Student: The target is chloroplastic Glutaredoxin-C4.

Target sequence: MGMAQSSSSSSRPSDSEQLEEPSKPVMALDKAKEIVASSPVVVFSKTYCPFCARVKRLLAELAASYKAVELDVESDGSELQSALADWTGQRTVPCVFIKGKHIGGCDDTMAMHKGGNLVPLLTEAGAIATPSL

Starting binder: QNPPIEEEIYVPEEEFNEERDRRIKLAEENGYKYEAMSGKMDGLPEFFLVLFDKKTGKPVYHLELYAYKNQ

Predicted structure:
């Protein structure tokens, strides 16, 4: 009964009638993208993770502001982490974004800093205050 | 409960895997829920282990295991 349709396009009526409702993974991905857009620097983290603490310490030493999302405290933290893995390929924490760009984990962030690229990116993102000489 | 107990240990690089495995095995033998995290710094392995209280799910012990080169 296709009241809204002409029904003449029945050539491909695959198994669409069992369409699942939008799932929690789809909602979590949208939320993760909103969080990433909400701040120049976003660190998806766990409160007990030393690699997460190391990234946070580096950012603090660089006087960079950042938003941390503690996935072990968030009620939907496991869904968010799964969405991040689907979106970025990274299943681990810390999961770092700067200016909406996925940087990677702790090793990636440290390597970017050692290569001289982290501070310029943080400055461009507005996470480090411009010095007032 | 009290803050988690923290331990920081340095071992020769050649002993690192054995000590890591020993610490994991000890956690398992004592029935702890745990999370193990591995990484590198300056080409040397690092290992972090967190043990959780079975009833509360809160961290009760943090281990940081580092390697050094014998020079």
């Amino acid at each position: 009964m296709g009241m809204a349709q002409s029904s003449s396009s029945s050539s491909r009526p695959s198994d669409s009638e069992q369409l699942e409702e939008p799932s929690k993974p789809v909602m979590a991905l949208d939320k993760a993208k909103e969080i990433v857009a909400s701040s120049p620097v976003v660190v998806f983290s766990k409160t007990y993770c030393p690699f997460c603490a190391r990234v946070k310490r580096l950012l603090a030493e660089l006087a960079a502001s950042y938003k941390a999302v503690e996935l072990d405290v968030e009620s939907d933290g496991s869904e968010l982490q799964s969405a991040l893995a689907d979106w970025t390929g990274q299943r681990t924490v810390p999961c770092v974004f700067i200016k909406g760009k996925h940087i990677g984990g702790c090793d990636d962030t440290m390597a970017m800093h050692k290569g001289g690229n982290l501070v310029p990116l943080l400055t461009e993102a507005g996470a480090i205050a411009t010095p007032s000489l | 409960q009290n803050p988690p107990i923290e331990e920081e240990i340095y071992v020769p690089e050649e002993e690192f895997n054995e000590e890591r495995d020993r610490r994991i095995k000890l956690a398992e033998e004592n029935g702890y829920k745990y999370e193990a995290m591995s990484g590198k710094m300056d080409g040397l392995p690092e290992f972090f282990l967190v043990l959780f209280d079975k009833k509360t799910g809160k961290p009760v012990y943090h281990l940081e295991l580092y390697a050094y080169k014998n020079q």

Tutor: Every structure and effect described here is a computed prediction, with no binding measurements behind it.

Student: What does the first step, E35R+F48I, do?

Tutor: It is predicted to weaken binding. In the starting binder, our baseline, E35 on strand 2 forms a salt bridge with target K46 and a hydrogen bond to target Y48, while F48 on strand 3 rests against target P50 and F51. The variant cannot be placed reliably on the target. Arginine may repel the lysine, and isoleucine may cover less surface than a ring, but the two effects cannot be separated.

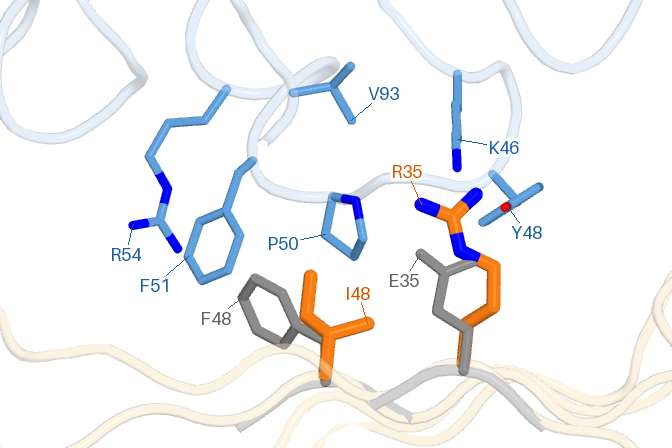
E35R+F48I laid onto the earlier pose near target K46, Y48, P50 and F51, with old side chains gray, new ones orange and target residues blue. These views use one predicted model apiece and draw its polar contacts as dashes; a bond that most other predictions lack is treated as absent in the text.

Student: What about D42L+Y66E?

Tutor: Predicted binding weakens. The binder's loop residue D42 has no consistent partner here, and its Y66, on strand 4, only grazes target R54. The variant's position is uncertain, and such sparse contacts do not explain why.

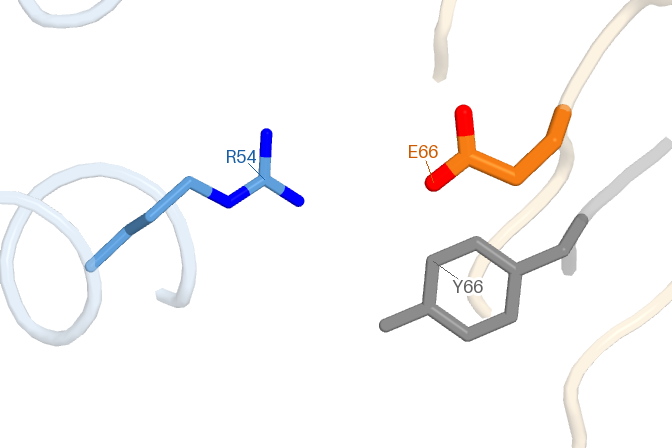
Y66E beside target R54.

Student: How does E46D+F48Y fare?

Tutor: This pair is expected to weaken binding. On binder strand 3, E46 makes a salt bridge with target R54, near where F48 meets target P50 and F51. After the swaps, no dependable arrangement emerges. Aspartate might be too short for the bridge, or tyrosine's hydroxyl might suit the nonpolar patch poorly.

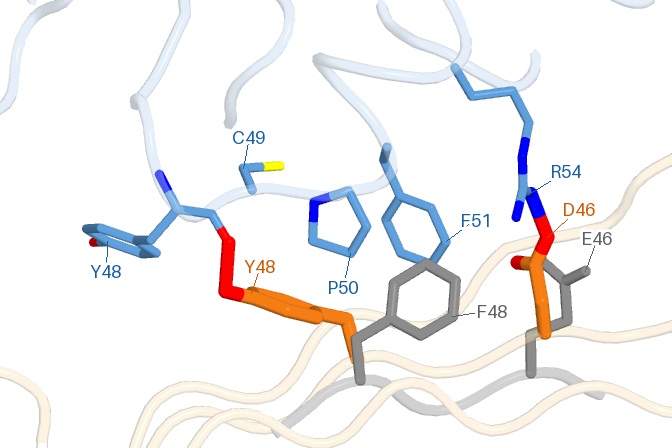
E46D+F48Y with target Y48, C49, P50, F51 and R54.

Student: And L44K+V50L?

Tutor: The prediction is weaker binding, so the starting design remains the baseline. Both positions are on binder strand 3, where V50 leans on target Y48 and L44 makes no lasting contact. The variant has no clear placement. A larger leucine could crowd the tyrosine, though the new lysine could also be responsible.

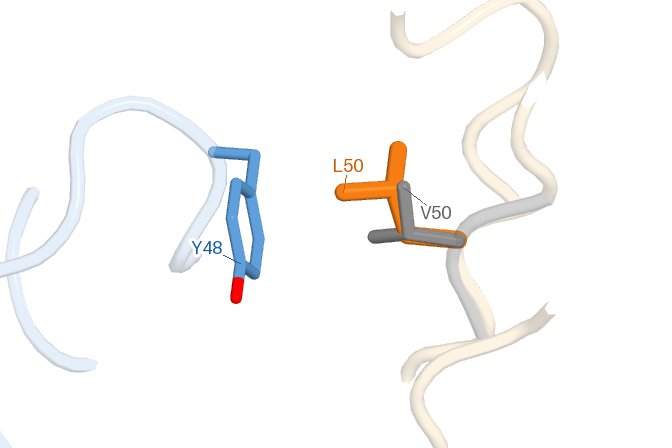
V50L laid onto the earlier pose beside target Y48.

Student: What happens with M41L alone?

Tutor: Predicted binding is essentially unchanged, and the swap is not kept. M41, on binder strand 2, lies against target R54, whereas the shorter, branched leucine only brushes it. That suggests this particular contact contributes little.

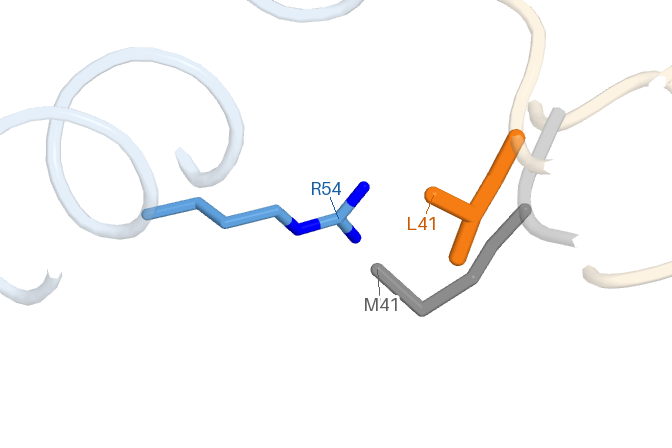
M41L next to target R54.

Student: And S38A?

Tutor: It makes no appreciable difference to modelled binding, so the baseline stays. Serine and alanine both just skim target F51 from strand 2. The serine's hydroxyl appears to do little for the interface.

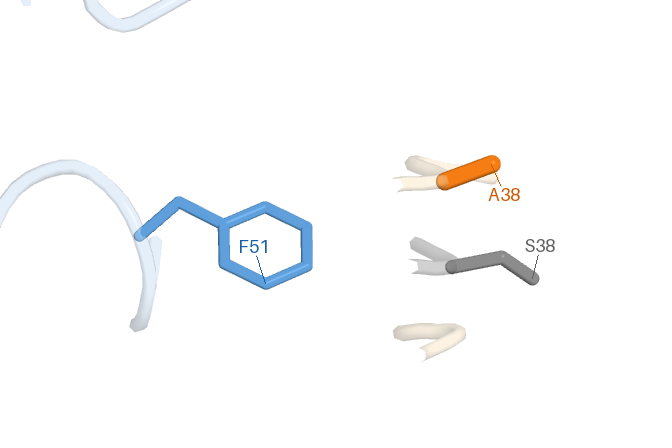
S38A near target F51.

Student: What does G39V do?

Tutor: It is predicted to strengthen binding greatly, and becomes the baseline. Glycine on binder strand 2 hardly reaches target F51, while valine sits against the ring. The binder's M41 also shifts from target R54 to D107 and M110, and its E35 settles against target K46. Valine probably fills a gap with nonpolar surface, and as a beta-branched residue it may also steady the strand.

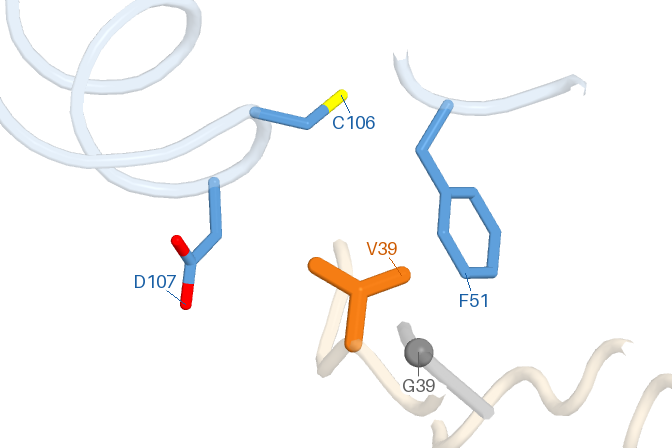
G39V with target F51, C106 and D107.

Student: How about V39F at the same position?

Tutor: Computed binding weakens sharply. Valine's fit against target F51 gives way to a complex that cannot be modelled with confidence. Phenylalanine is also hydrophobic, so the likely trouble is a ring too large for the space.

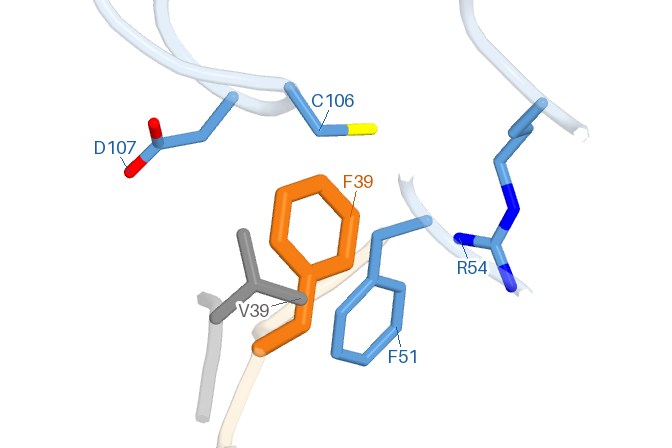
V39F among target F51, R54, C106 and D107.

Student: And V39K?

Tutor: That swap is predicted to weaken binding greatly. With lysine replacing the valine against target F51, the binder finds no convincing position. Target D107 is nearby, but any attraction to it apparently fails to make up for putting a long, charged chain where a compact, nonpolar one fits.

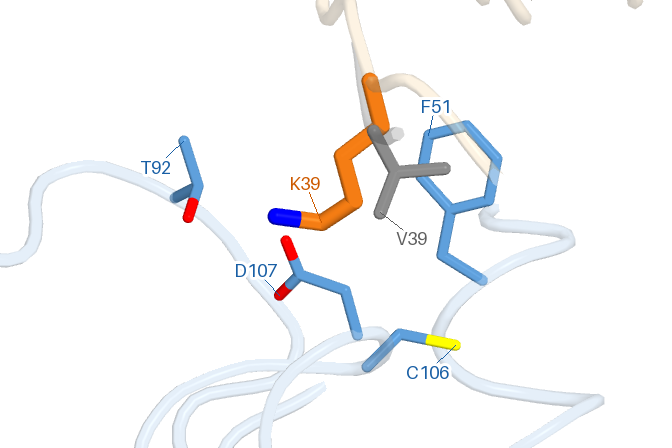
V39K with target F51, T92, C106 and D107.

Student: What comes of E46M?

Tutor: Much weaker binding is expected. In the baseline, binder E46 touches target F51 and pairs with target R54, while the methionine variant has no trustworthy placement. Methionine has similar reach but no charge, which points to the salt bridge as the important loss.

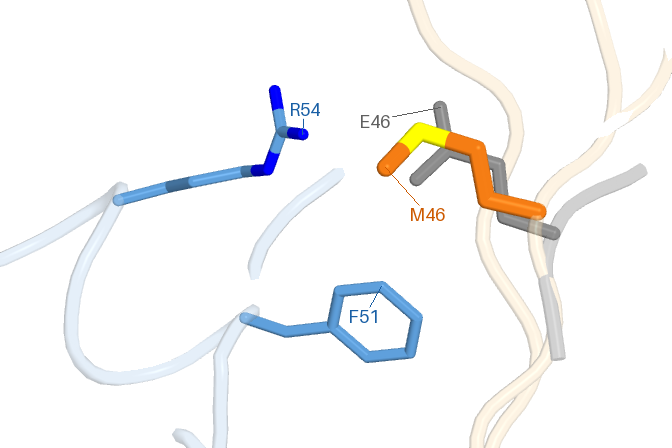
E46M beside target F51 and R54.

Student: What about V39D?

Tutor: Predicted binding falls steeply, and valine stays. Aspartate still meets target F51, but it also presses against target D107, bringing like charges together, and binder M41 loses its own contact with D107. Repulsion and the cost of partly burying a carboxylate are plausible causes.

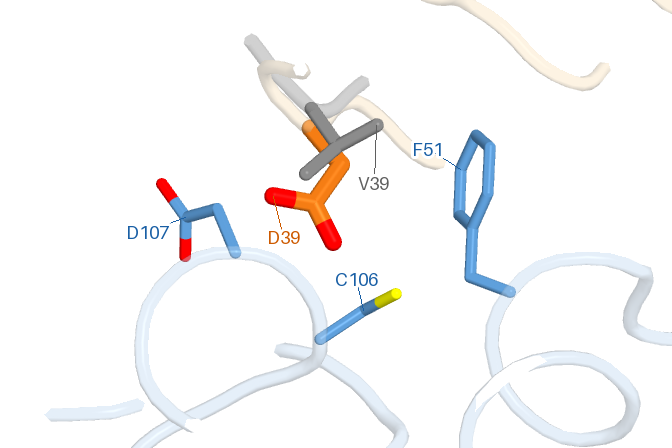
V39D near target F51, C106 and D107.

Student: How does E35D turn out?

Tutor: It is predicted to strengthen binding and joins the baseline. Aspartate keeps the salt bridge to target K46 and the hydrogen bond to target Y48, but now nestles against the tyrosine instead of the lysine. Binder E64 loses contact with target P50 along the way. The shorter side chain may hold the same polar links with less flexibility to give up.

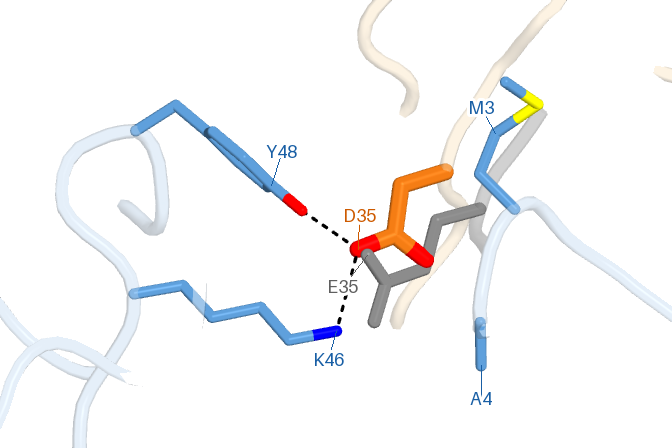
E35D with target K46 and Y48, along with M3 and A4.

Student: What if the next step is V39G?

Tutor: Returning to glycine greatly weakens modelled binding, so it is not kept. Valine in this baseline lies against target F51 and D107, which glycine scarcely reaches. Binder M41 also loses target D107 and M110, and binder D42 loses a salt bridge it has by now formed with target K114. Valine seems to support this whole stretch of the interface.

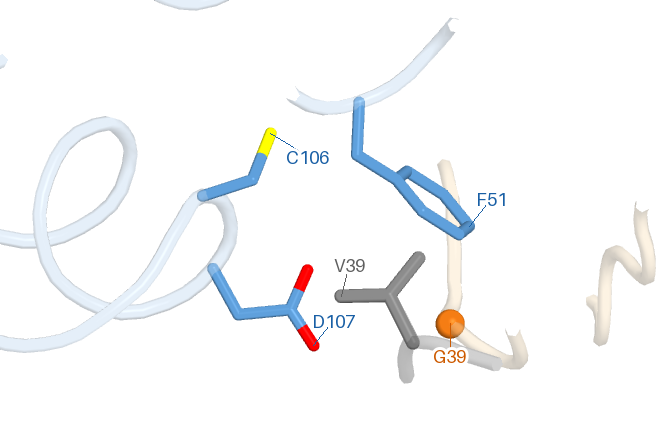
V39G beside target F51, C106 and D107.

Student: And M37Q+K58R?

Tutor: Together they are predicted to strengthen binding, and both carry forward. M37 on binder strand 2 touches target Y48, C49 and F51. Glutamine keeps F51, reaches target T92 and hydrogen bonds to the backbone of target V93. Binder F48 also gains target C49, and binder E64 regains target P50. The binder's loop position 58 has no stable contact with either side chain, so the new hydrogen bond is an attractive explanation, but this step does not isolate either swap.

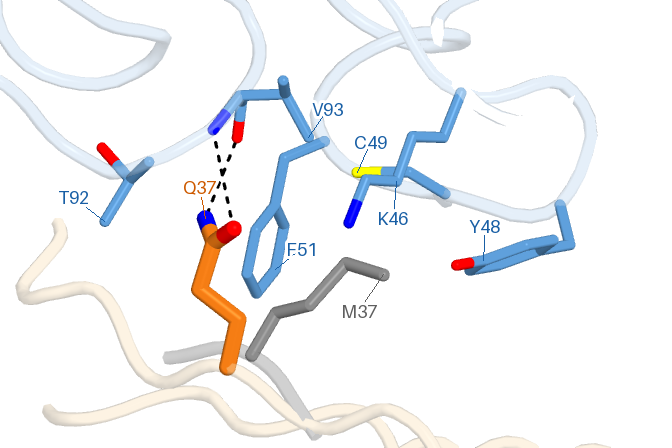
M37Q with target Y48, C49, F51, T92 and V93.

Student: What does F48L do?

Tutor: It brings a large drop in predicted binding. The binder's F48 spreads across target Y48, C49, P50 and F51, and with leucine the binding arrangement becomes uncertain. A smaller, aliphatic side chain probably cannot replace the broad, flat face of the ring.

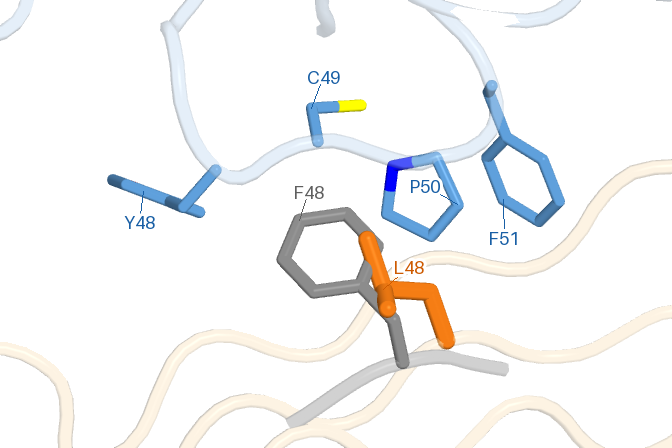
F48L against target Y48, C49, P50 and F51.

Student: And F48W?

Tutor: Binding is predicted to weaken, though less than with leucine. Tryptophan reaches the same target residues as phenylalanine, so the contacts alone do not explain the loss. An aromatic ring may preserve the arrangement while the bulkier indole fits less comfortably. Phenylalanine stays.

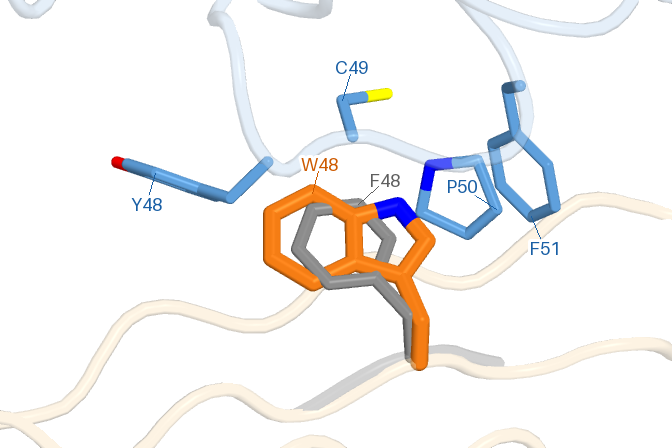
F48W against target Y48, C49, P50 and F51.

Student: How does D35Y fare?

Tutor: It is expected to weaken binding severely. Tyrosine still touches target Y48, but aspartate's hydrogen bond to that residue and its salt bridge with target K46 are gone. Surface contact alone seems a poor substitute for those polar links.

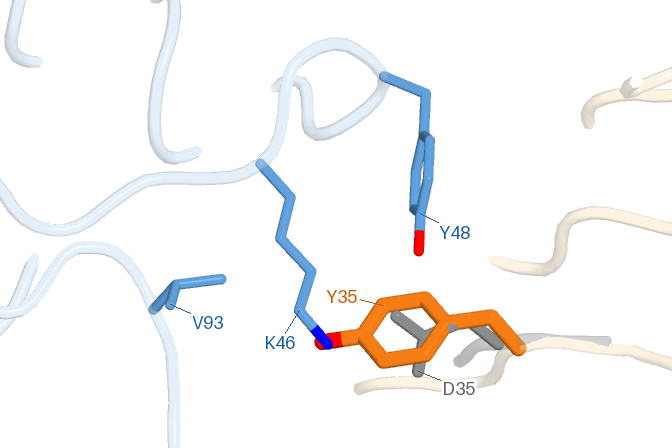
D35Y near target K46, Y48 and V93.

Student: What about D42G?

Tutor: Computed binding holds about level, and the baseline keeps D42. Glycine removes the salt bridge from this binder loop to target K114, apparently at little cost. Salt bridges can differ widely in value, since pairing with a partner competes with being surrounded by water.

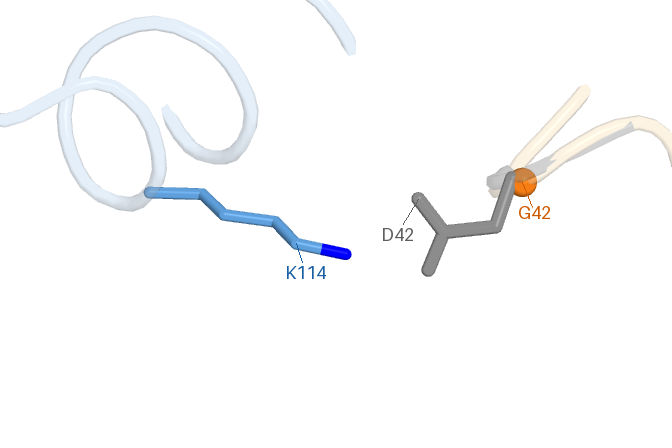
D42G beside target K114.

Student: And Q37V?

Tutor: The swap is predicted to weaken binding greatly, so glutamine stays. Valine retains target F51 but loses target T92 and the hydrogen bond to the V93 backbone. Binder V39 also parts from target D107, and binder M41 from target C106. Glutamine's reach and amide probably help hold strand 2 in place, and valine offers neither.

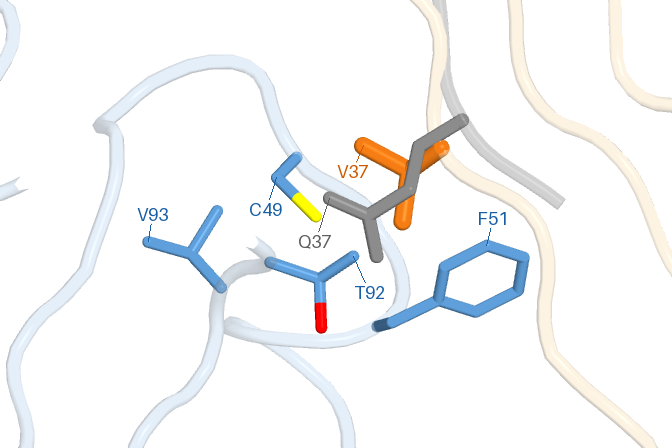
Q37V with target C49, F51, T92 and V93.

Student: Which design comes out best overall?

Tutor: The one carrying E35D+M37Q+G39V+K58R. It is predicted to bind far more strongly than the start, and its interface is modelled with confidence.

Final binder: QNPPIEEEIYVPEEEFNEERDRRIKLAEENGYKYDAQSVKMDGLPEFFLVLFDKKTGRPVYHLELYAYKNQ

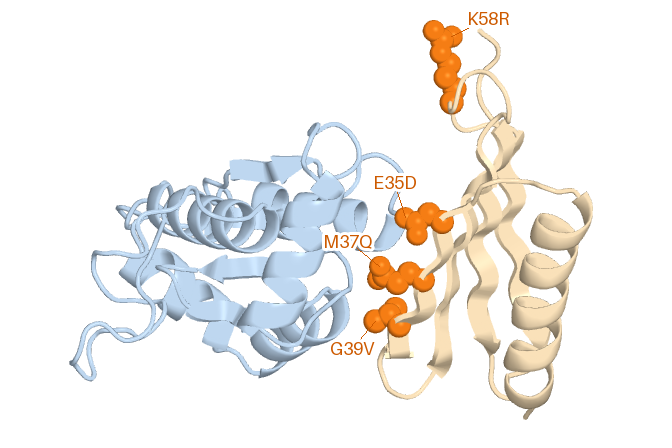
The whole final complex, with the target pale blue, the binder pale orange and the side chains of E35D+M37Q+G39V+K58R as orange spheres.

Student: So what does this target want from a binder?

Tutor: The predictions favor a sheet that covers the target's Y48 to F51 stretch with closely fitted side chains. Binder position 48 does best with phenylalanine, and position 39 with a compact, nonpolar valine against target F51 and D107. Around them, the binder's V50, F52 and H62 meet target Y48, its E64 meets target P50, and its M41 lies against target C106, D107 and M110, though the steps say less about what those positions need.

The predictions also favor well-placed polar anchors on the binder: a short acid at 35 for target K46 and Y48, glutamine at 37 for the target's V93 backbone, and glutamate at 46 for target R54. The bridge to target K114 looks dispensable. They argue against glycine, a large ring or either charge at binder position 39, against shrinking or enlarging the ring at 48, and against trading the polar anchors at 35, 37 and 46 for more hydrophobic side chains.